Interviewer: A tryptophan sits among alanines, valines and a leucine on the helical surface of our target, an ANTAR domain-containing protein from Streptomyces.

The target sequence is: MLSKNRGDGAGKEFSHALGSHASVERATGVLHAVHGMSPAAGFEVLREVAQHTGLTLHSVAESVMAWALGGPLPEMVDQELNAAVRRRMPGDGTQQPG

The starting minibinder, 80 residues long, is: SRLAEELIEEAAAGAPSPEEAERVKRELREVVEEVRREVKGLSEEEFIDRAANRMLRRLLDEGYMEALGALVKYRQRRRA

How do they meet?

Designer: Every structure here is computed, and every verdict on binding comes from assessing those modelled interfaces, with nothing measured. On binder helix 3, L56 and R57 rest against target L69, and L60 against target R26 and M65. On binder helix 4, M65 meets target G29, V72 meets target V34 and W67, K73 meets target V34, and Q76 meets target W67. Each step changes the best binder so far, called the parent sequence.

Interviewer: How should L60W with K73Y rank against the parent sequence?

Designer: Below it, in the prediction. Binder L60 touches target R26 and M65, and K73 touches target V34, but the variant has no reliable placement. The rings may be too bulky, though neither can be blamed alone.

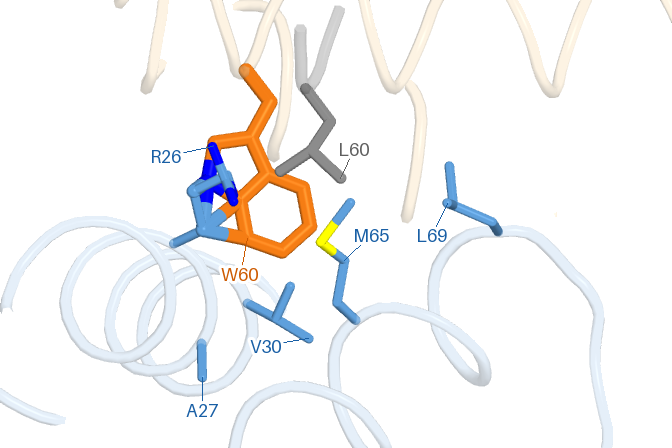
L60W beside target R26, V30 and M65, with the old side chain gray, the new one orange and target residues blue. Throughout, dashed lines are the polar contacts of just the one model drawn; the description keeps to bonds found in a majority of the models.

Interviewer: Does D61N with Q76M improve binding, or is it a liability?

Designer: It's a predicted liability. Binder D61 grazes target R26 and Q76 lies against target W67; afterwards, the docking is uncertain. Losing either the negative charge or the glutamine amide could matter.

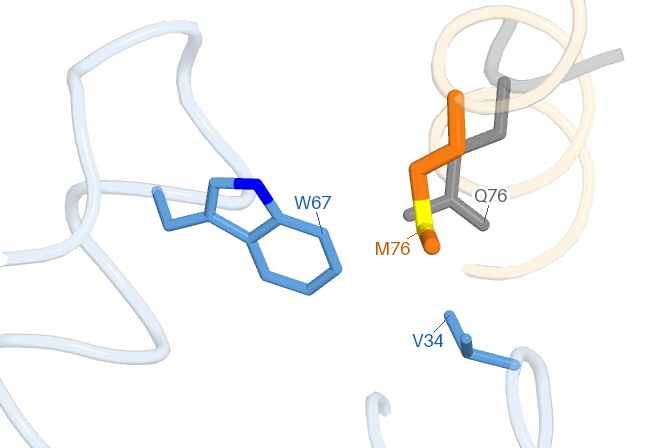
Q76M beside target V34 and W67.

Interviewer: Does L60G reduce binding?

Designer: Yes, predicted binding falls, and no clear arrangement emerges. Glycine removes the side chain that covers target R26 and M65, and may also loosen binder helix 3.

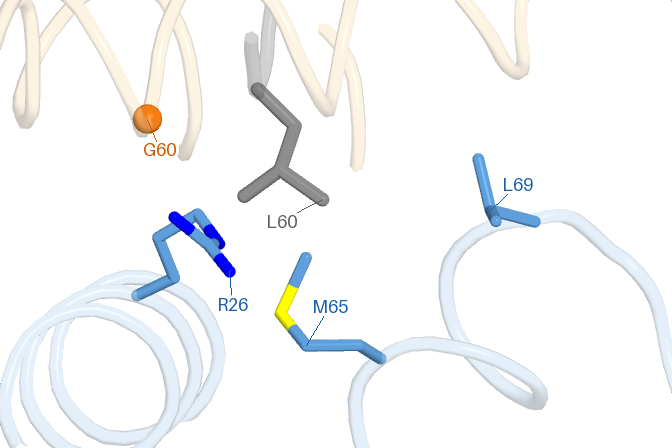
L60G beside target R26, M65 and L69.

Interviewer: Is the D61R version a better binder than the parent sequence?

Designer: No, it is modelled as poorer, without a dependable fit. An acid near target R26 becomes another positive residue, so repulsion is a plausible cause.

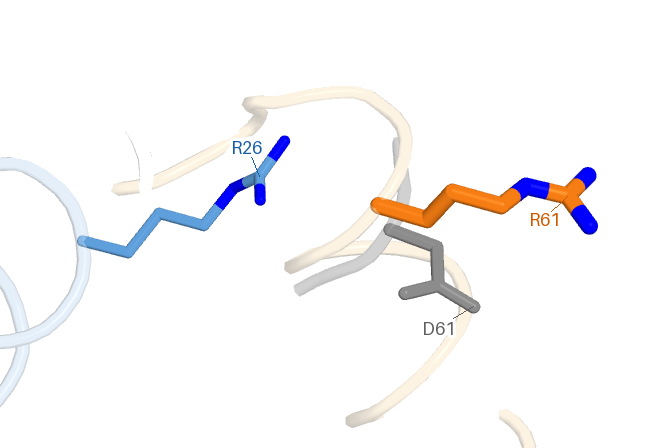
D61R beside target R26.

Interviewer: Does L60I give the target a stronger partner?

Designer: No, a weaker one is expected, and the contacts with target R26 and M65 can no longer be assigned. Isoleucine matches leucine in size but branches closer to the backbone, which suggests that shape matters here.

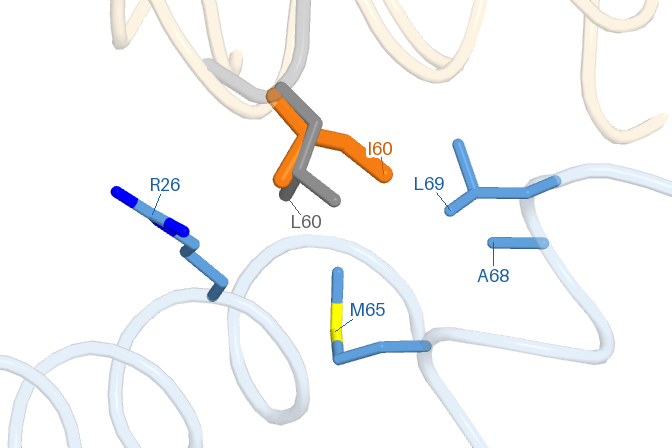
L60I, overlaid on the parent pose, beside target R26 and M65.

Interviewer: Where does L56Y rank?

Designer: Below the parent sequence in predicted binding. Binder L56 makes a nonpolar contact with target L69, while the variant finds no convincing position. A larger ring with a polar tip may suit that spot less well.

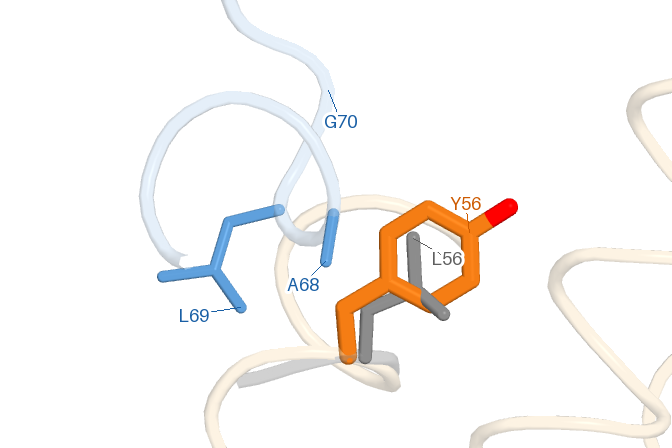
L56Y, overlaid on the parent pose, beside target A68, L69 and G70.

Interviewer: Is R75F an improvement or a liability?

Designer: It greatly improves predicted binding and enters the parent sequence. On binder helix 4, arginine only brushes target G70, whereas phenylalanine lies against target L69, probably shielding that greasy side chain from water. Binder R57 also gains contact with target R26, and binder Q76 a hydrogen bond to target W67.

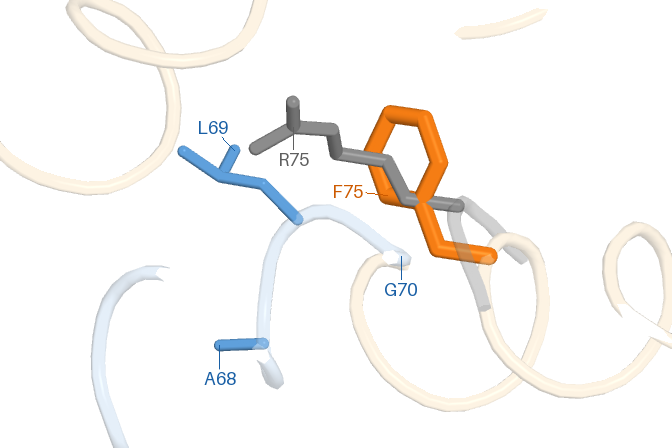
R75F, with the old binder overlaid on the new pose, beside target A68, L69 and G70.

Interviewer: Does L68V with R79F reduce binding?

Designer: No, computed binding increases, and both helix 4 changes carry forward. Valine keeps leucine's contact with target A33. Binder F79 only skims target G70, giving up arginine's closer contact there and its hydrogen bond to the target G71 backbone. Elsewhere, binder L56 gains target M65, and binder Q76 loses its hydrogen bond to target W67. These contacts don't clearly explain the gain, and neither change can take sole credit.

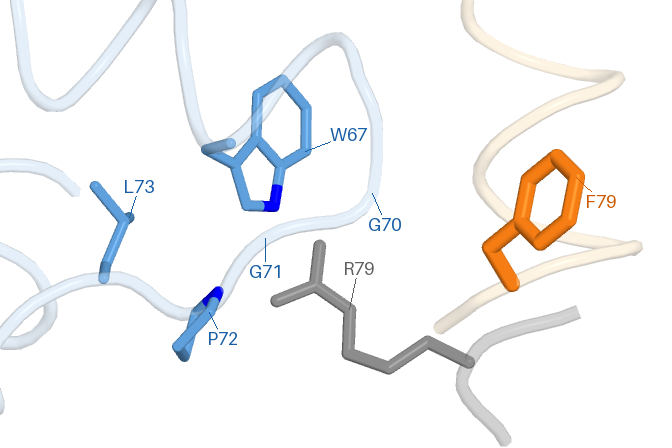
R79F beside target W67, G70 and G71.

Interviewer: Does the reversal F75R make a better binder?

Designer: No, a far poorer one is predicted. Without the ring against target L69, the binder has no trustworthy placement, which supports the value of nonpolar contact there.

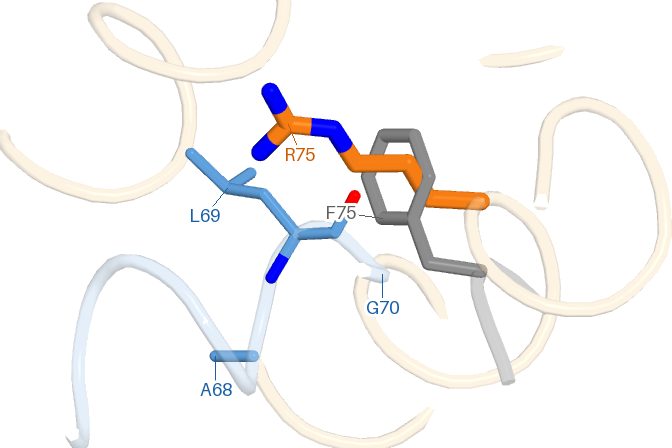
F75R, overlaid on the parent pose, beside target A68, L69 and G70.

Interviewer: Does L56E make a stronger partner?

Designer: No, a much weaker one in the model, with its docking unresolved. Leucine sits against target M65 and L69, and burying a charge between those nonpolar side chains is likely to be costly.

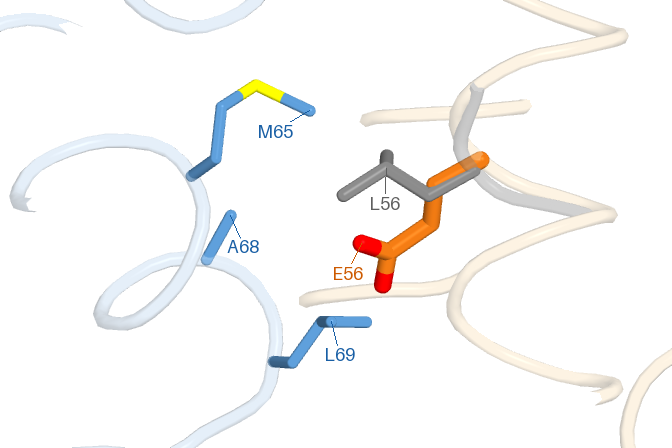
L56E, overlaid on the parent pose, beside target M65, A68 and L69.

Interviewer: How does L60F rank against the parent sequence?

Designer: Far below it, by prediction. Binder L60 now nestles among target R26, G29, V30 and M65, but the variant has no clear fit. Phenylalanine is also hydrophobic, so its size or flatness may be the trouble.

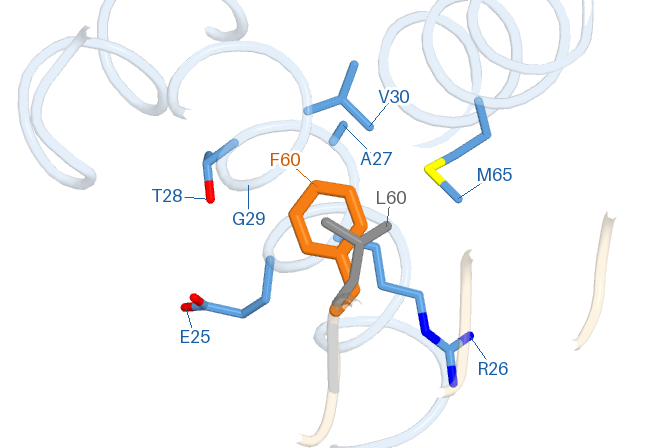
L60F, overlaid on the parent pose, beside target R26, G29 and V30.

Interviewer: Does R57W with G69E help or hinder binding?

Designer: The pair hinders predicted binding. Tryptophan keeps the contact with target R26 while removing a like charge, and glutamate presses on target A33, which glycine hardly reaches. An acid against a nonpolar surface may be the cost, but the effects aren't separated.

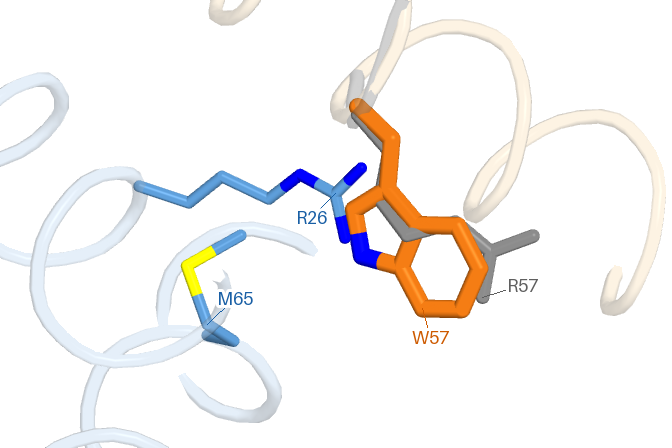
R57W beside target R26 and M65.

Interviewer: Does A52F reduce binding?

Designer: Yes, expected binding drops sharply, leaving no reliable arrangement. This helix 3 alanine just reaches target L69, and there may be no room for a ring.

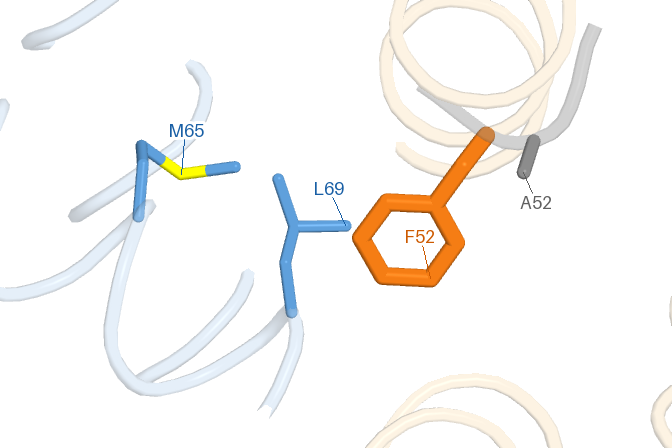
A52F beside target M65 and L69.

Interviewer: Is the binder better with R57L and M65N?

Designer: No, it is computed to be far poorer, and its position becomes uncertain. In the parent sequence, R57 touches target R26, and the binder's M65 covers target G29 and H32. Short, polar asparagine may lose that cover, though R57L could contribute.

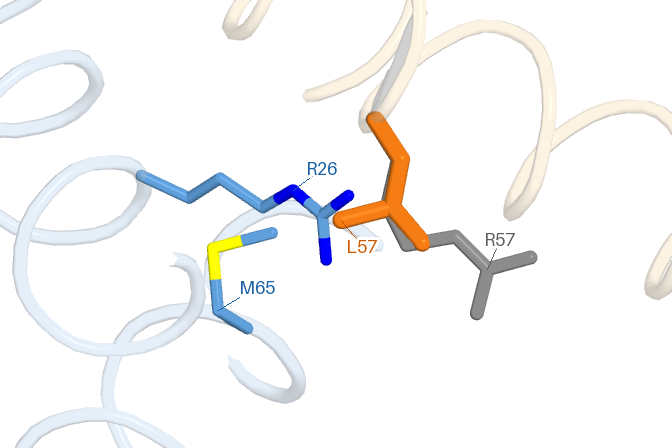
R57L, overlaid on the parent pose, beside target R26 and M65.

Interviewer: Does L60R offer the target a stronger partner?

Designer: No, a far weaker one is predicted, with no settled docking. It would put a positive charge beside target R26, where leucine also covers nonpolar target V30 and M65, a likely mismatch on both grounds.

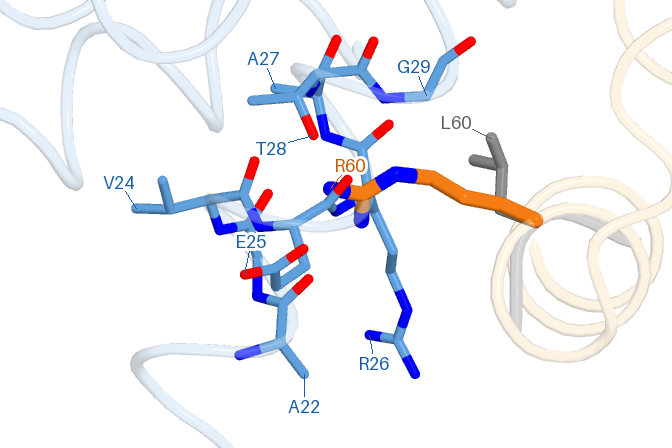
L60R, overlaid on the parent pose, beside target E25, R26 and G29.

Interviewer: Where does L60I with V72L rank?

Designer: Far below the parent sequence in modelled binding, without a credible fit. Binder L60 fills the patch around target V30, while binder V72 sits against target V34, W67 and A68. L60I already fares worse alone in an earlier step, so the effect of V72L stays unknown.

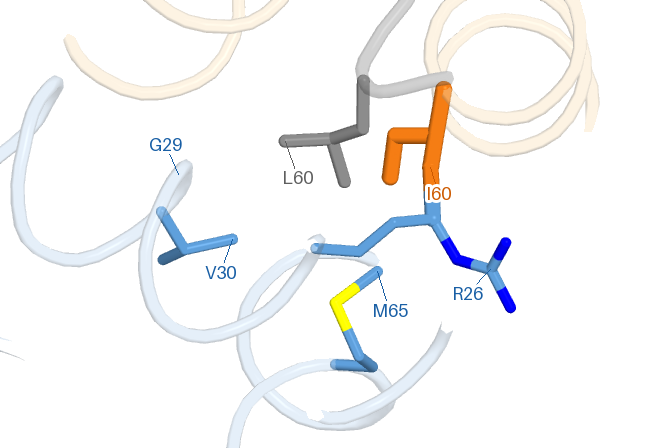
L60I beside target R26, G29, V30 and M65.

Interviewer: Is R57S with Q76I a gain or a liability?

Designer: A predicted liability. Serine still touches target R26, without the like charge, and isoleucine still touches target W67. However, its side chain cannot hydrogen-bond to the target W67 backbone. Glutamine does so in this comparison, despite the earlier loss, so that bond may be marginal. Either change could be responsible.

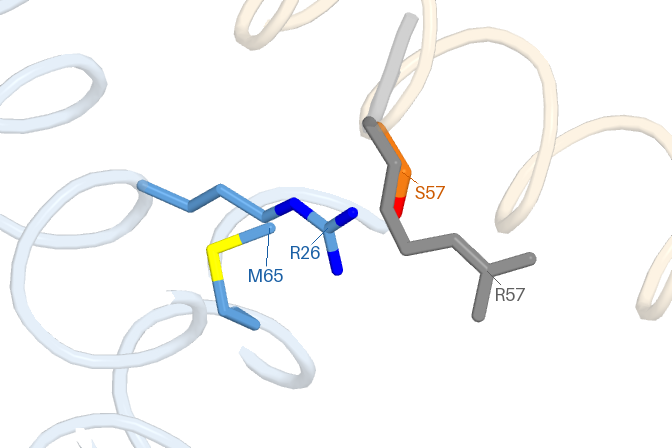
R57S beside target R26 and M65.

Interviewer: Does Q76R reduce binding?

Designer: No, it increases predicted binding and joins the parent sequence. Arginine keeps glutamine's contact and backbone hydrogen bond with target W67, leans on target G70, and adds hydrogen bonds to the backbone of target G70 and G71. Its long reach and donor-rich tip probably suit the carbonyls of that loop.

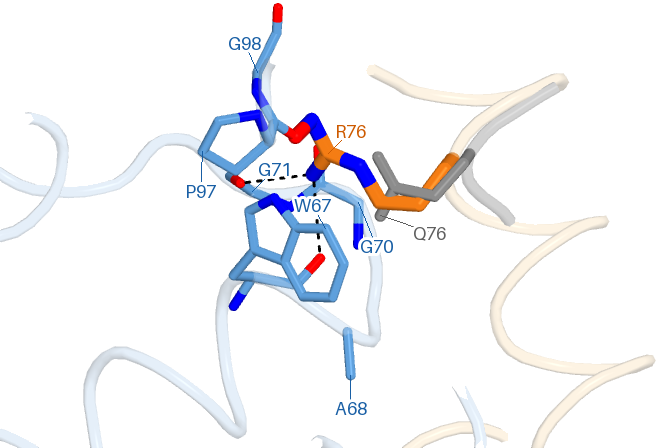
Q76R beside target W67, G70 and G71.

Interviewer: Does L56Y with A80S make a stronger partner?

Designer: No, a weaker one in the prediction. Tyrosine keeps target L69, touches target A68 and hydrogen-bonds to its backbone, but loses target M65. Binder N53 loses target L69, and binder L60 loses target V30 and M65. At the binder's tail, alanine grazes target G70 while serine makes no lasting contact. Tyrosine may disturb its neighbours, consistent with its earlier result alone, though A80S isn't excluded.

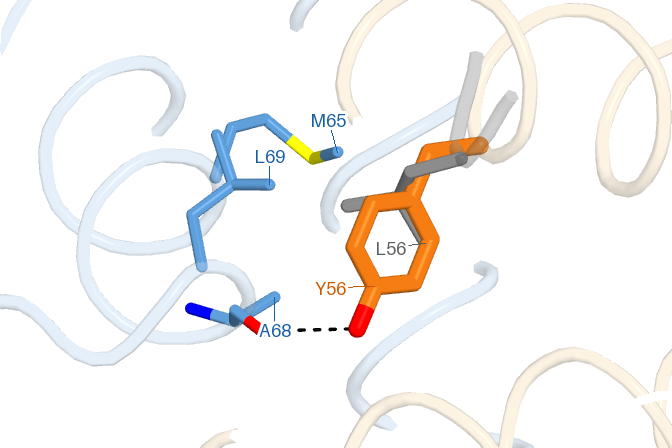
L56Y beside target M65, A68 and L69.

Interviewer: Which design comes out best overall?

Designer: The one carrying L68V, R75F, Q76R and R79F. It has a confidently modelled interface and is predicted to bind far better than the start.

Its sequence is: SRLAEELIEEAAAGAPSPEEAERVKRELREVVEEVRREVKGLSEEEFIDRAANRMLRRLLDEGYMEAVGALVKYFRRRFA

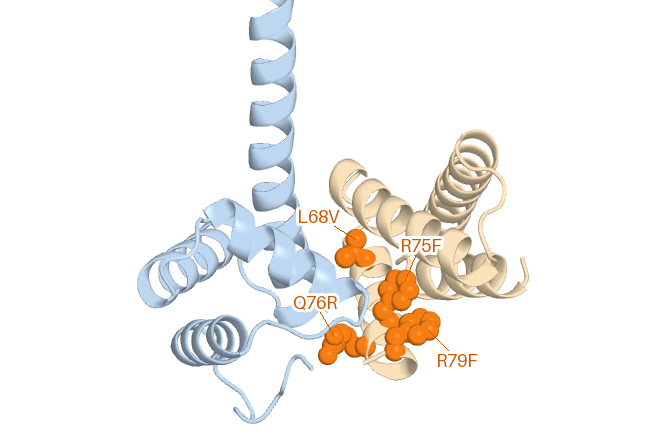
The final complex, with the target pale blue, the binder pale orange and side chains that differ from the start as orange spheres.

Interviewer: What does this target want from a binder?

Designer: The predictions favor a closely fitted nonpolar centre with hydrogen bonds at its edge. On binder helix 3, that means leucine at 56 against target M65 and L69, and leucine at 60 among target R26, G29, V30 and M65. On binder helix 4, they favor phenylalanine at 75 over target L69, and arginine at 76 reaching the backbone of target W67, G70 and G71.

They also favor keeping binder D61, which forms a salt bridge with target R26 in the final model. Binder M65, V68 and V72 cover target G29, H32, A33, V34, W67 and A68, although these positions, like binder 57 and 79, change only in pairs, so their individual preferences are less certain.

In the binder, the predictions argue against glycine, isoleucine, arginine or a ring at 60, an acid or tyrosine at 56, a bulky ring at 52, and arginine at 61 or 75.